Side-chain changes in a minibinder against chorismate mutase

The starting design is a 63-residue minibinder that pairs its first strand with a strand of chorismate mutase and lays a helix against the target's C-terminal region. All structures and binding outcomes here are predicted, not measured.

Target sequence: MFTIRGATTINEDMKDEILNSVEELLSKIIEANNIDKEKIISIIFSATKDIKSVYPAEGARKMGITNASLMCLQEMEVENSLERCIRVMLLVNGDKNQTEVKNIYLRDSIILRPDILEGK

Starting binder: NHGSQETTIFYTKDPARALWILKRARRYGRRRPDKKVDILFELIKGFKGKPEFKITVTIKQLN

The predicted pose of the binder on its target:
């Protein structure tokens, strides 16, 4: 078993933008890691407080992820943190080593890697 | 720690953002001689066929 992380941002709290952004993020995760959708055990979503129009998990259902257990959480409120952010963590049944997984960052969520991009 | 590895992929449609990511990842590698940093920069046919930049950063901890 292994886990995959990813994140993205949206411009506005609109149902269609949220669902499209989740589909984009999960599609890139699946493609980059060669994931069989039926082998996904669970997906945990977090969304910042300013995302209220729809559960991000509905985006996964819409793209045919039907076997996974889905849970949506509110992201911790941290001062000066990234706004309008959706994060995911996938738990996948498979033989891939955890060091071989490719984590995916879209749009403004790239700032969630300050260790790489900001030199921390 | 020996042989530990992490791979991160950044996607963007903005060339300036792509270049910024590339510059910062290279800087990270220069500042961390304890790590091997490999960077792959690609222009791909992205989500719904729209072109995107894909920057793959692989970081290995060295002995």
């Amino acid at each position: 078993m292994f886990t995959i992380r990813g994140a993205t941002t949206i411009n506005e709290d609109m149902k269609d933008e949220i669902l499209n952004s989740v589909e984009e993020l999960l599609s890139k995760i699946i493609e980059a890691n060669n994931i069989d959708k039926e082998k996904i055990i669970s997906i945990i979503f977090s969304a910042t407080k300013d995302i209220k129009s729809v559960y991000p998990a509905e985006g996964a259902r819409k793209m045919g992820i039907t076997n996974a257990s889905l849970m949506c959480l509110q992201e911790m409120e941290v001062e000066n943190s990234l706004e309008r952010c959706i994060r995911v963590m996938l738990l996948v049944n498979g033989d891939k080593n955890q060091t071989e997984v490719k984590n995916i960052y879209l749009r403004d969520s790239i700032i969630l890697r300050p260790d790489i991009l900001e030199g921390k | 720690n020996h042989g530990s590895q992490e791979t991160t992929i950044f996607y963007t449609k903005d060339p300036a953002r792509a270049l910024w990511i590339l510059k910062r990842a290279r800087r990270y590698g220069r500042r961390r001689p304890d790590k091997k940093v490999d960077i792959l920069f690609e222009l791909i046919k992205g989500f719904k066929g729209k072109p995107e930049f894909k920057i793959t950063v692989t970081i290995k901890q060295l002995n």

Binder Thr7, Ile9 and Tyr11 make backbone hydrogen bonds along target Asn103 and Tyr105, while the helix covers target Ile110, Ile116 and Leu117. Each trial mutates the running best binder, initially this design.

Trial 1 is Gln5Met + Ala25Met. Strand residue Gln5 hydrogen-bonds to the backbone of target Thr99, and helix residue Ala25 grazes target Ile116. Against the running best, the predicted binding outcome is a wash, so neither is kept. Met5 loses the hydrogen bond while Met25 settles against Ile116, and the effects may cancel.

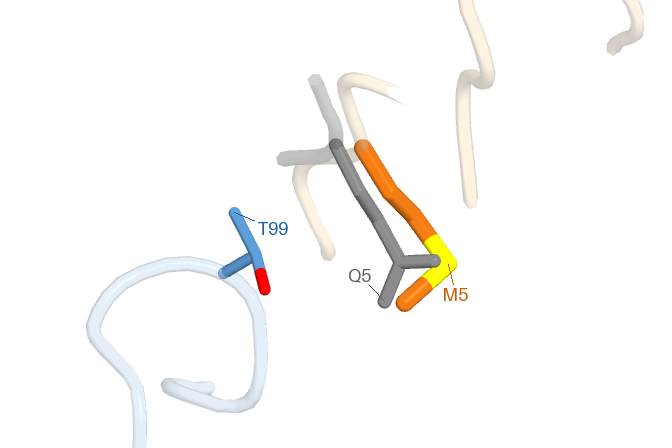
Gln5Met near target Thr99, with the old side chain gray, the new one orange and target residues blue. Only one of the repeated predictions is pictured each time, with dashes for its possible hydrogen bonds; the text goes by what most predictions agree on, which may be fewer bonds.

Trial 2 is Tyr28Arg + Phe47Glu. Helix residue Tyr28 rests on target Asp115 and Ile116, and Phe47, in the second strand, on target Glu23 and Glu24. So, variant versus running best: the variant is predicted to bind far more weakly. It has no reliable placement. Repulsion between Glu47 and the target's glutamates is plausible, though either mutation could be responsible.

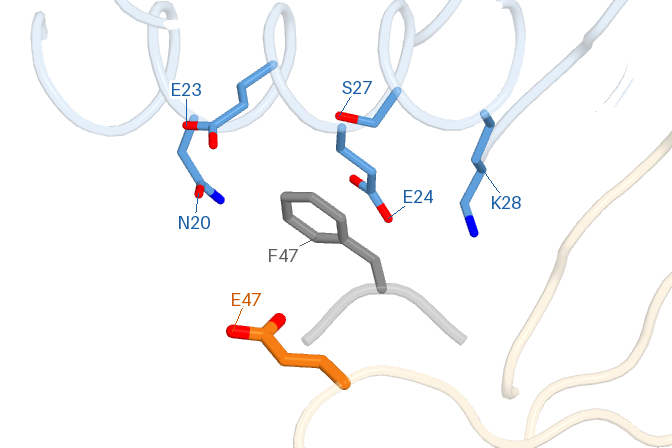
Phe47Glu overlaid on the earlier pose, near target Glu23, Glu24 and Ser27.

Trial 3 is Glu6Pro + Lys48Leu. Strand residue Glu6 forms salt bridges with target Arg5 and Arg113, and loop residue Lys48 hydrogen-bonds to target Asn20. In the modelled complex, this is a strongly affinity-reducing change. The pose is too uncertain to read contacts from. Proline removes the charge and generally distorts strands, making it the likelier cause.

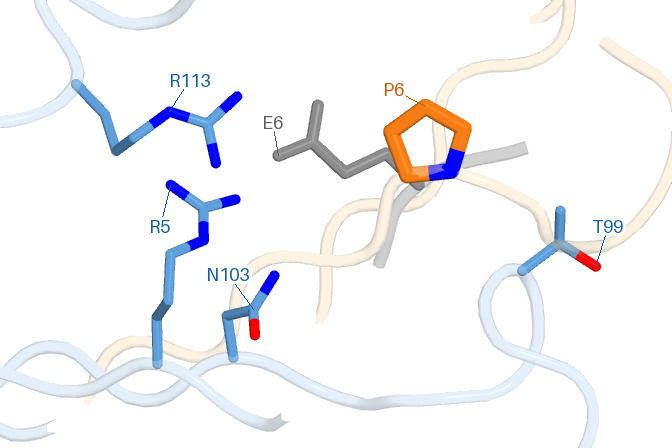
Glu6Pro overlaid on the earlier pose, near target Arg5 and Arg113.

Trial 4 is Ile9Asn + Tyr28Trp. Ile9 reaches from the paired strand to target Lys102 and Ile104, while Tyr28 meets target Asp115 and Ile116. The resulting interface is predicted to be much less stable. No dependable pose emerges. Polar asparagine may suit Ile104 poorly, but the bulkier tryptophan could also contribute.

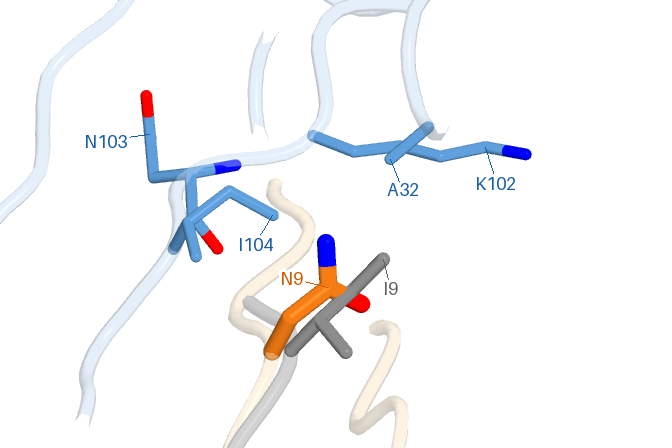
Ile9Asn overlaid on the earlier pose, near target Lys102 and Ile104.

Trial 5 is Thr8Lys + Arg17Trp. Strand residue Thr8 touches target Tyr105 and hydrogen-bonds to target Arg113. Helix residue Arg17 pairs with target Asp108 and leans on target Ile110. Predicted affinity afterwards stands far below that of the running best. The binder's placement is uncertain; a positive charge near Arg113 and the removal of a salt bridge are both possible causes.

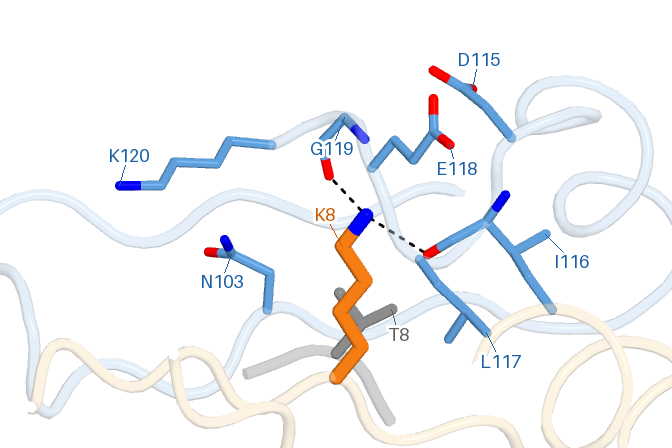
Thr8Lys with target Asn103 and the stretch from Asp115 to Lys120.

Trial 6 is Ile9Thr + Glu52Trp. Ile9 contacts target Lys102 and Ile104, and Glu52, in the third strand, forms a salt bridge with target Lys28 near target Glu24. The computed binding outcome, compared with the running best, is a large loss. Again there is no trustworthy pose. Both polar replacements of Ile9 fit a need for hydrophobic bulk, although neither is tested alone.

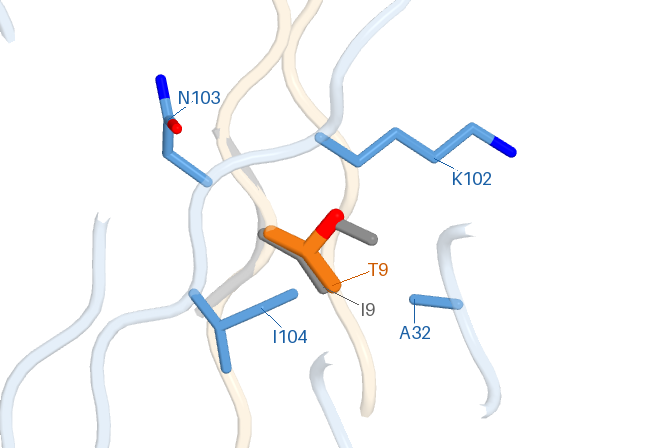
Ile9Thr overlaid on the earlier pose, near target Lys102 and Ile104.

Trial 7 is Ala25Leu, at the helix alanine that scarcely reaches target Ile116. So, Ala25Leu versus the running best: the variant is predicted to bind tighter, and it is carried forward. Leu25 contacts target Ile116 and Leu117, and binder Phe10 now reaches Ile116 too. Leucine probably fills a hydrophobic gap; the earlier methionine engaged Ile116 without Leu117.

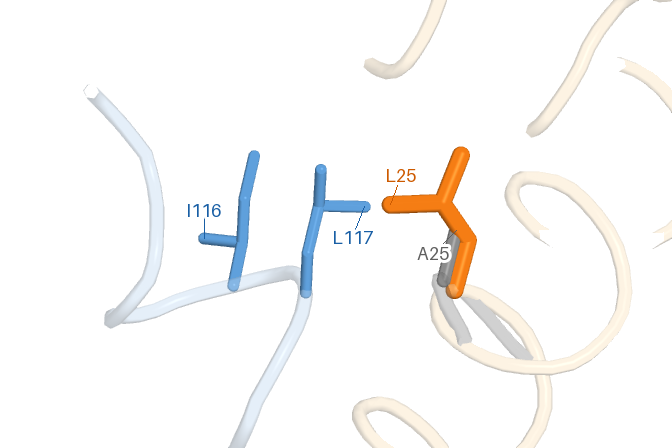
Ala25Leu beside target Ile116 and Leu117.

Trial 8 is His2Phe + Phe10Tyr. Loop residue His2 has no lasting target contact, whereas strand residue Phe10 nestles among target Tyr105, Ile110, Arg113, Ile116 and Leu117. For the complex, this is a predicted affinity-reducing change. Phe2 stays uninvolved, and Tyr10 loses Arg113 and Ile116. The added hydroxyl may fit poorly in this largely nonpolar pocket.

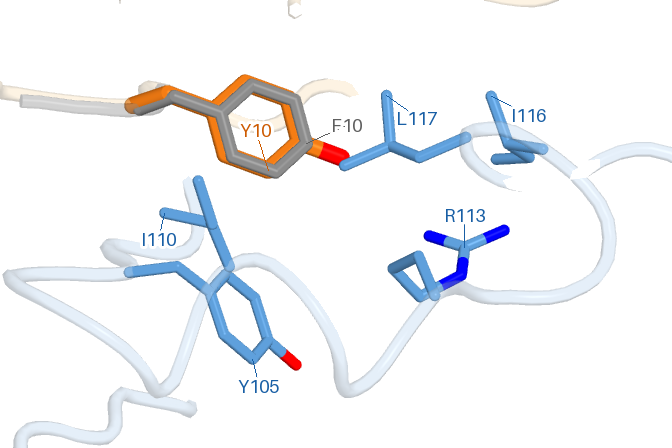
Phe10Tyr among target Tyr105, Ile110, Arg113, Ile116 and Leu117.

Trial 9 is His2Lys + Phe47His. His2 is free of the target, and Phe47 currently lies across target Glu23, Glu24 and Ser27. The modelled interface is plausibly as stable as before, and the running best stays. Neither new residue holds a contact, and binder Lys48 lets go of target Asn20, suggesting that this edge contributes little.

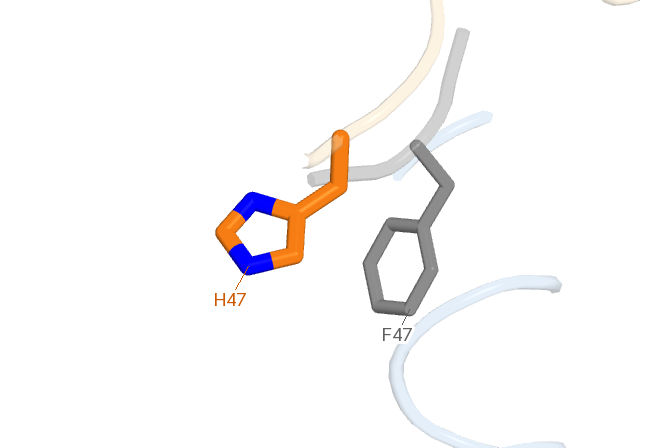
Phe47His with the old binder overlaid on the new pose and no target residue close enough to draw.

Trial 10 is Tyr11Met + Ile21Met. Strand residue Tyr11 sits against target Lys28, Ile104 and Leu106, and helix residue Ile21 against target Ile110. Expected affinity stands below that of the running best. Met11 keeps the strand pairing but loses Ile104. Met21 gains target Leu117, while binder Phe10 loses target Ile116 and Leu117, and binder Arg24 loses its hydrogen bond to Leu117. Either the missing ring or crowding by Met21 could explain this.

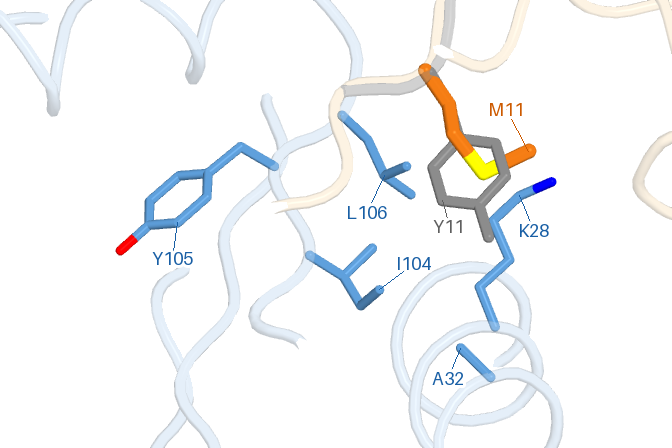
Tyr11Met near target Lys28, Ile104 and Leu106.

Trial 11 is Arg17Gln + Ile21Thr. Both helix residues touch target Ile110, and Arg17 also bonds to target Asp108 and the backbone of target Arg107. Relative to the running best, the predicted binding outcome is a gain, and both mutations are kept. Gln17 retains Ile110 and replaces the Asp108 salt bridge with a hydrogen bond, while Thr21 only brushes the target. These contacts do not explain the gain, and neither mutation can be credited alone.

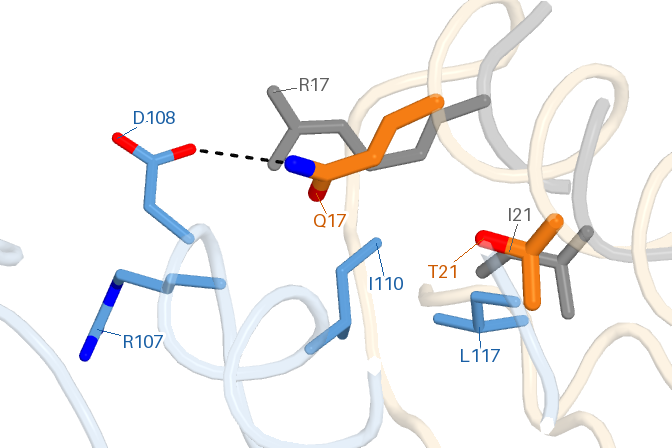
Arg17Gln + Ile21Thr with target Arg107, Asp108, Ile110 and Leu117.

Trial 12 is Tyr11Met + Phe47Leu. Tyr11 covers target Lys28, Ile104 and Leu106, and Phe47 covers target Glu23, Glu24 and Ser27. So, this pair versus the running best: the variant is expected to bind more weakly. Leu47 disengages, binder Lys13 loses its salt bridge to target Glu24, and Met11 again misses Ile104. Since losing the Phe47 contacts was tolerated earlier, position 11 is the stronger suspect.

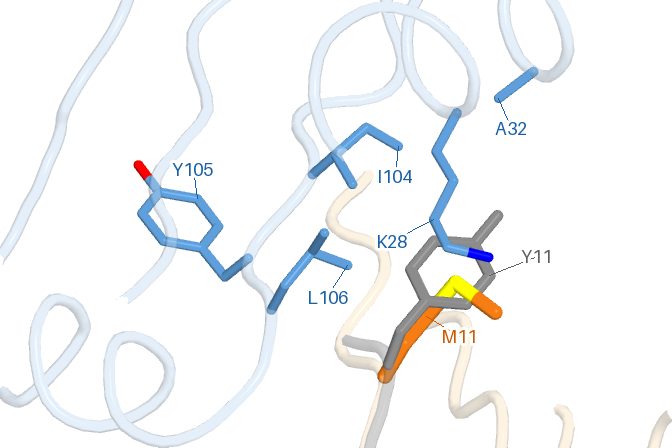
Tyr11Met with target Lys28, Ala32, Ile104 and Leu106.

Trial 13 is Thr7Ile + Glu52Gln. Thr7, in the paired strand, touches target Lys102, and Glu52 makes its salt bridge with target Lys28. In the computed complex, the change is affinity-reducing. Ile7 adds contact with target Glu100, but Gln52 holds Lys28 by only a hydrogen bond, and binder Lys13 and Lys48 lose their bonds to target Glu24 and Asn20. Weaker charge pairing may outweigh the extra packing.

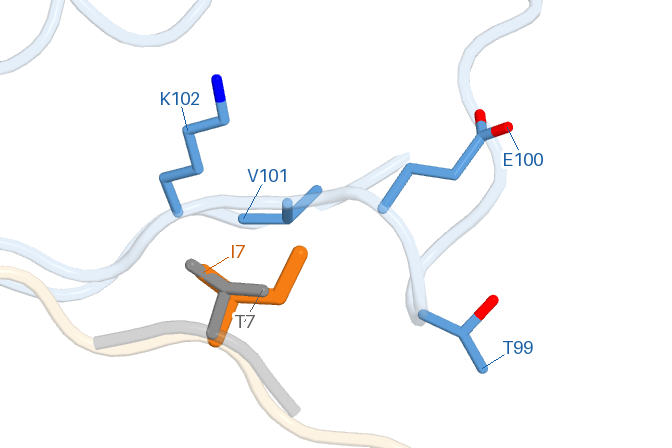
Thr7Ile near target Glu100 and Lys102.

Trial 14 is Phe10Arg + Lys48Arg. Phe10 fills the pocket between target Tyr105 and the C-terminal region, and Lys48 bonds to target Asn20. The interface afterwards is predicted to be far less stable. Arg10 hydrogen-bonds to the backbone of target Arg107 but keeps only target Ile110 from the pocket, and Arg48 hardly reaches the target. Putting a charge at a hydrophobic site is probably the main cost.

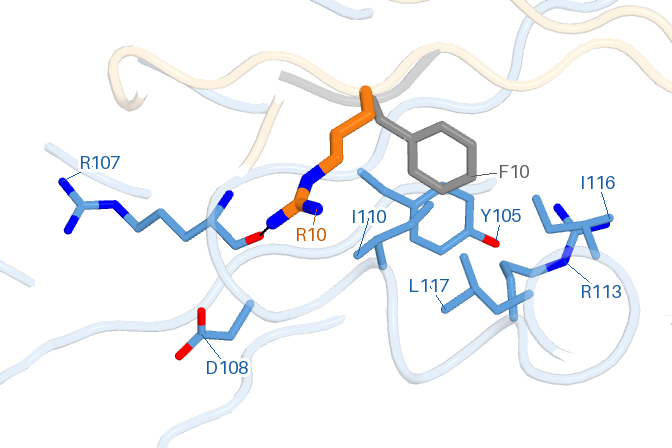
Phe10Arg with target Tyr105, Arg107, Ile110, Ile116 and Leu117.

Trial 15 is Gln17His. On the helix, Gln17 hydrogen-bonds to target Asp108 and touches target Ile110. Modelled affinity after the mutation stands below that of the running best. His17 keeps Ile110 but loses the hydrogen bond, perhaps because its rigid ring cannot aim a donor at Asp108 as glutamine and arginine can.

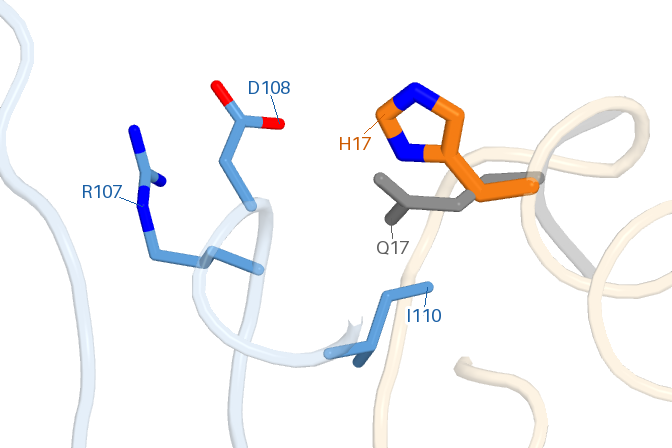
Gln17His near target Arg107, Asp108 and Ile110.

Trial 16 is Arg24Thr. Helix residue Arg24 lies along target Leu117 and hydrogen-bonds to its backbone. With the running best as the comparison, the predicted binding outcome is a loss. Thr24 still touches Leu117 but seems too short for the hydrogen bond, and binder Phe10 also loses contact with that leucine.

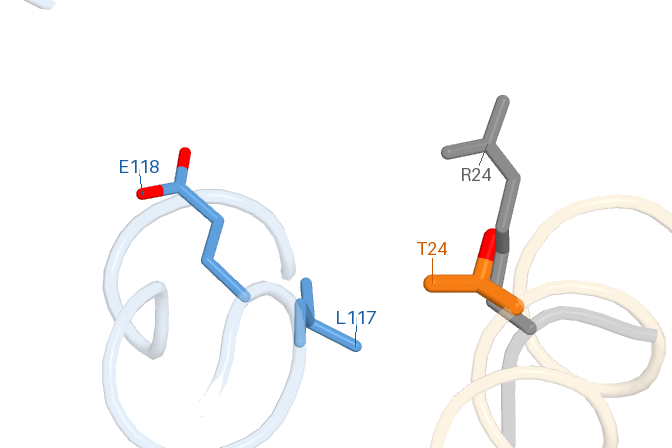
Arg24Thr beside target Leu117 and Glu118.

Trial 17 is Lys48Leu alone, replacing the loop lysine that bonds to target Asn20. So, Lys48Leu versus the running best: they are predicted to bind about the same, and lysine stays. Leu48 makes no persistent contact, so the bond looks dispensable. This points to Glu6Pro as the problem in trial 3, though the background has since changed.

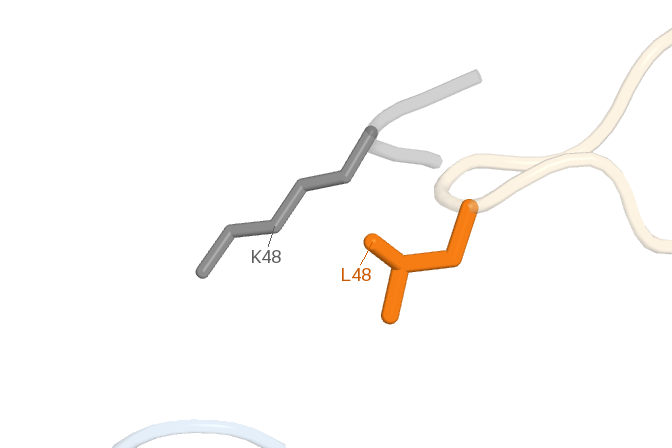
Lys48Leu with the old binder overlaid on the new pose and no target residue within drawing range.

Trial 18 is Tyr11Phe + Leu43Tyr. Tyr11 rests on target Lys28, Ile104 and Leu106, while Leu43, in the second strand, has no regular target contact. For the complex, this is a predicted affinity-enhancing change, and both mutations are kept. Phe11 preserves the packing and backbone bonds, and Tyr43 stays off the target. Dropping the hydroxyl may suit the nonpolar surface, but unchanged contacts leave the cause and the credit unresolved.

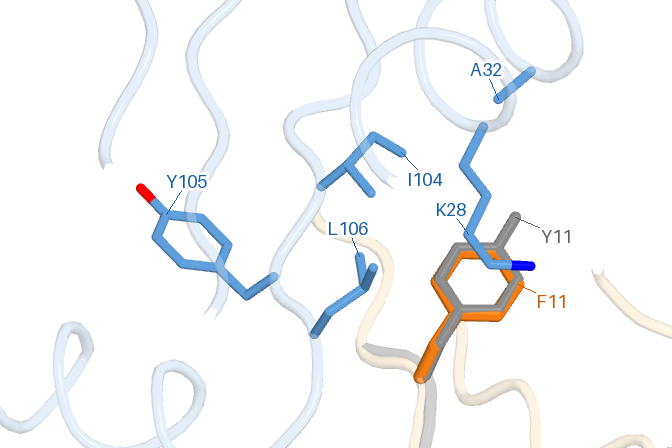
Tyr11Phe near target Lys28, Ile104 and Leu106.

The overall best carries Tyr11Phe + Arg17Gln + Ile21Thr + Ala25Leu + Leu43Tyr. It is predicted to bind far better than the start, with a confidently modelled interface.

Final binder: NHGSQETTIFFTKDPAQALWTLKRLRRYGRRRPDKKVDILFEYIKGFKGKPEFKITVTIKQLN

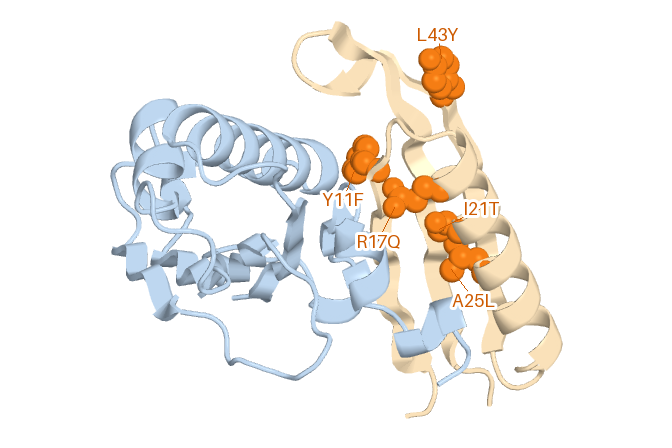
The final complex, with the target pale blue, the binder pale orange and side chains that differ from the start as orange spheres.

Against this target, the predictions favor a binder strand paired along target Asn103, Tyr105 and Arg107, with hydrophobic side chains on both faces. Binder Ile9 and Phe11 cover target Ile104, while binder Phe10 fills the pocket beside target Tyr105. On the binder helix, they favor leucine at 25 against target Ile116 and Leu117, a long donor such as arginine at 24 for the Leu117 backbone, and a flexible donor at 17 for target Asp108, with Gln17 alongside Thr21 the best combination tried.

With less certainty, because the mutations came in pairs, they favor keeping binder Thr8 and Tyr28, along with glutamate at 6 facing target Arg5 and Arg113 and at 52 facing target Lys28. The contacts of binder positions 47 and 48 appear to matter less. The changes to avoid in the binder appear to be proline in the paired strand, polar residues at 9, a hydroxyl or charge at 10, loss of the ring at 11, and an acid at 47 facing the target's glutamates.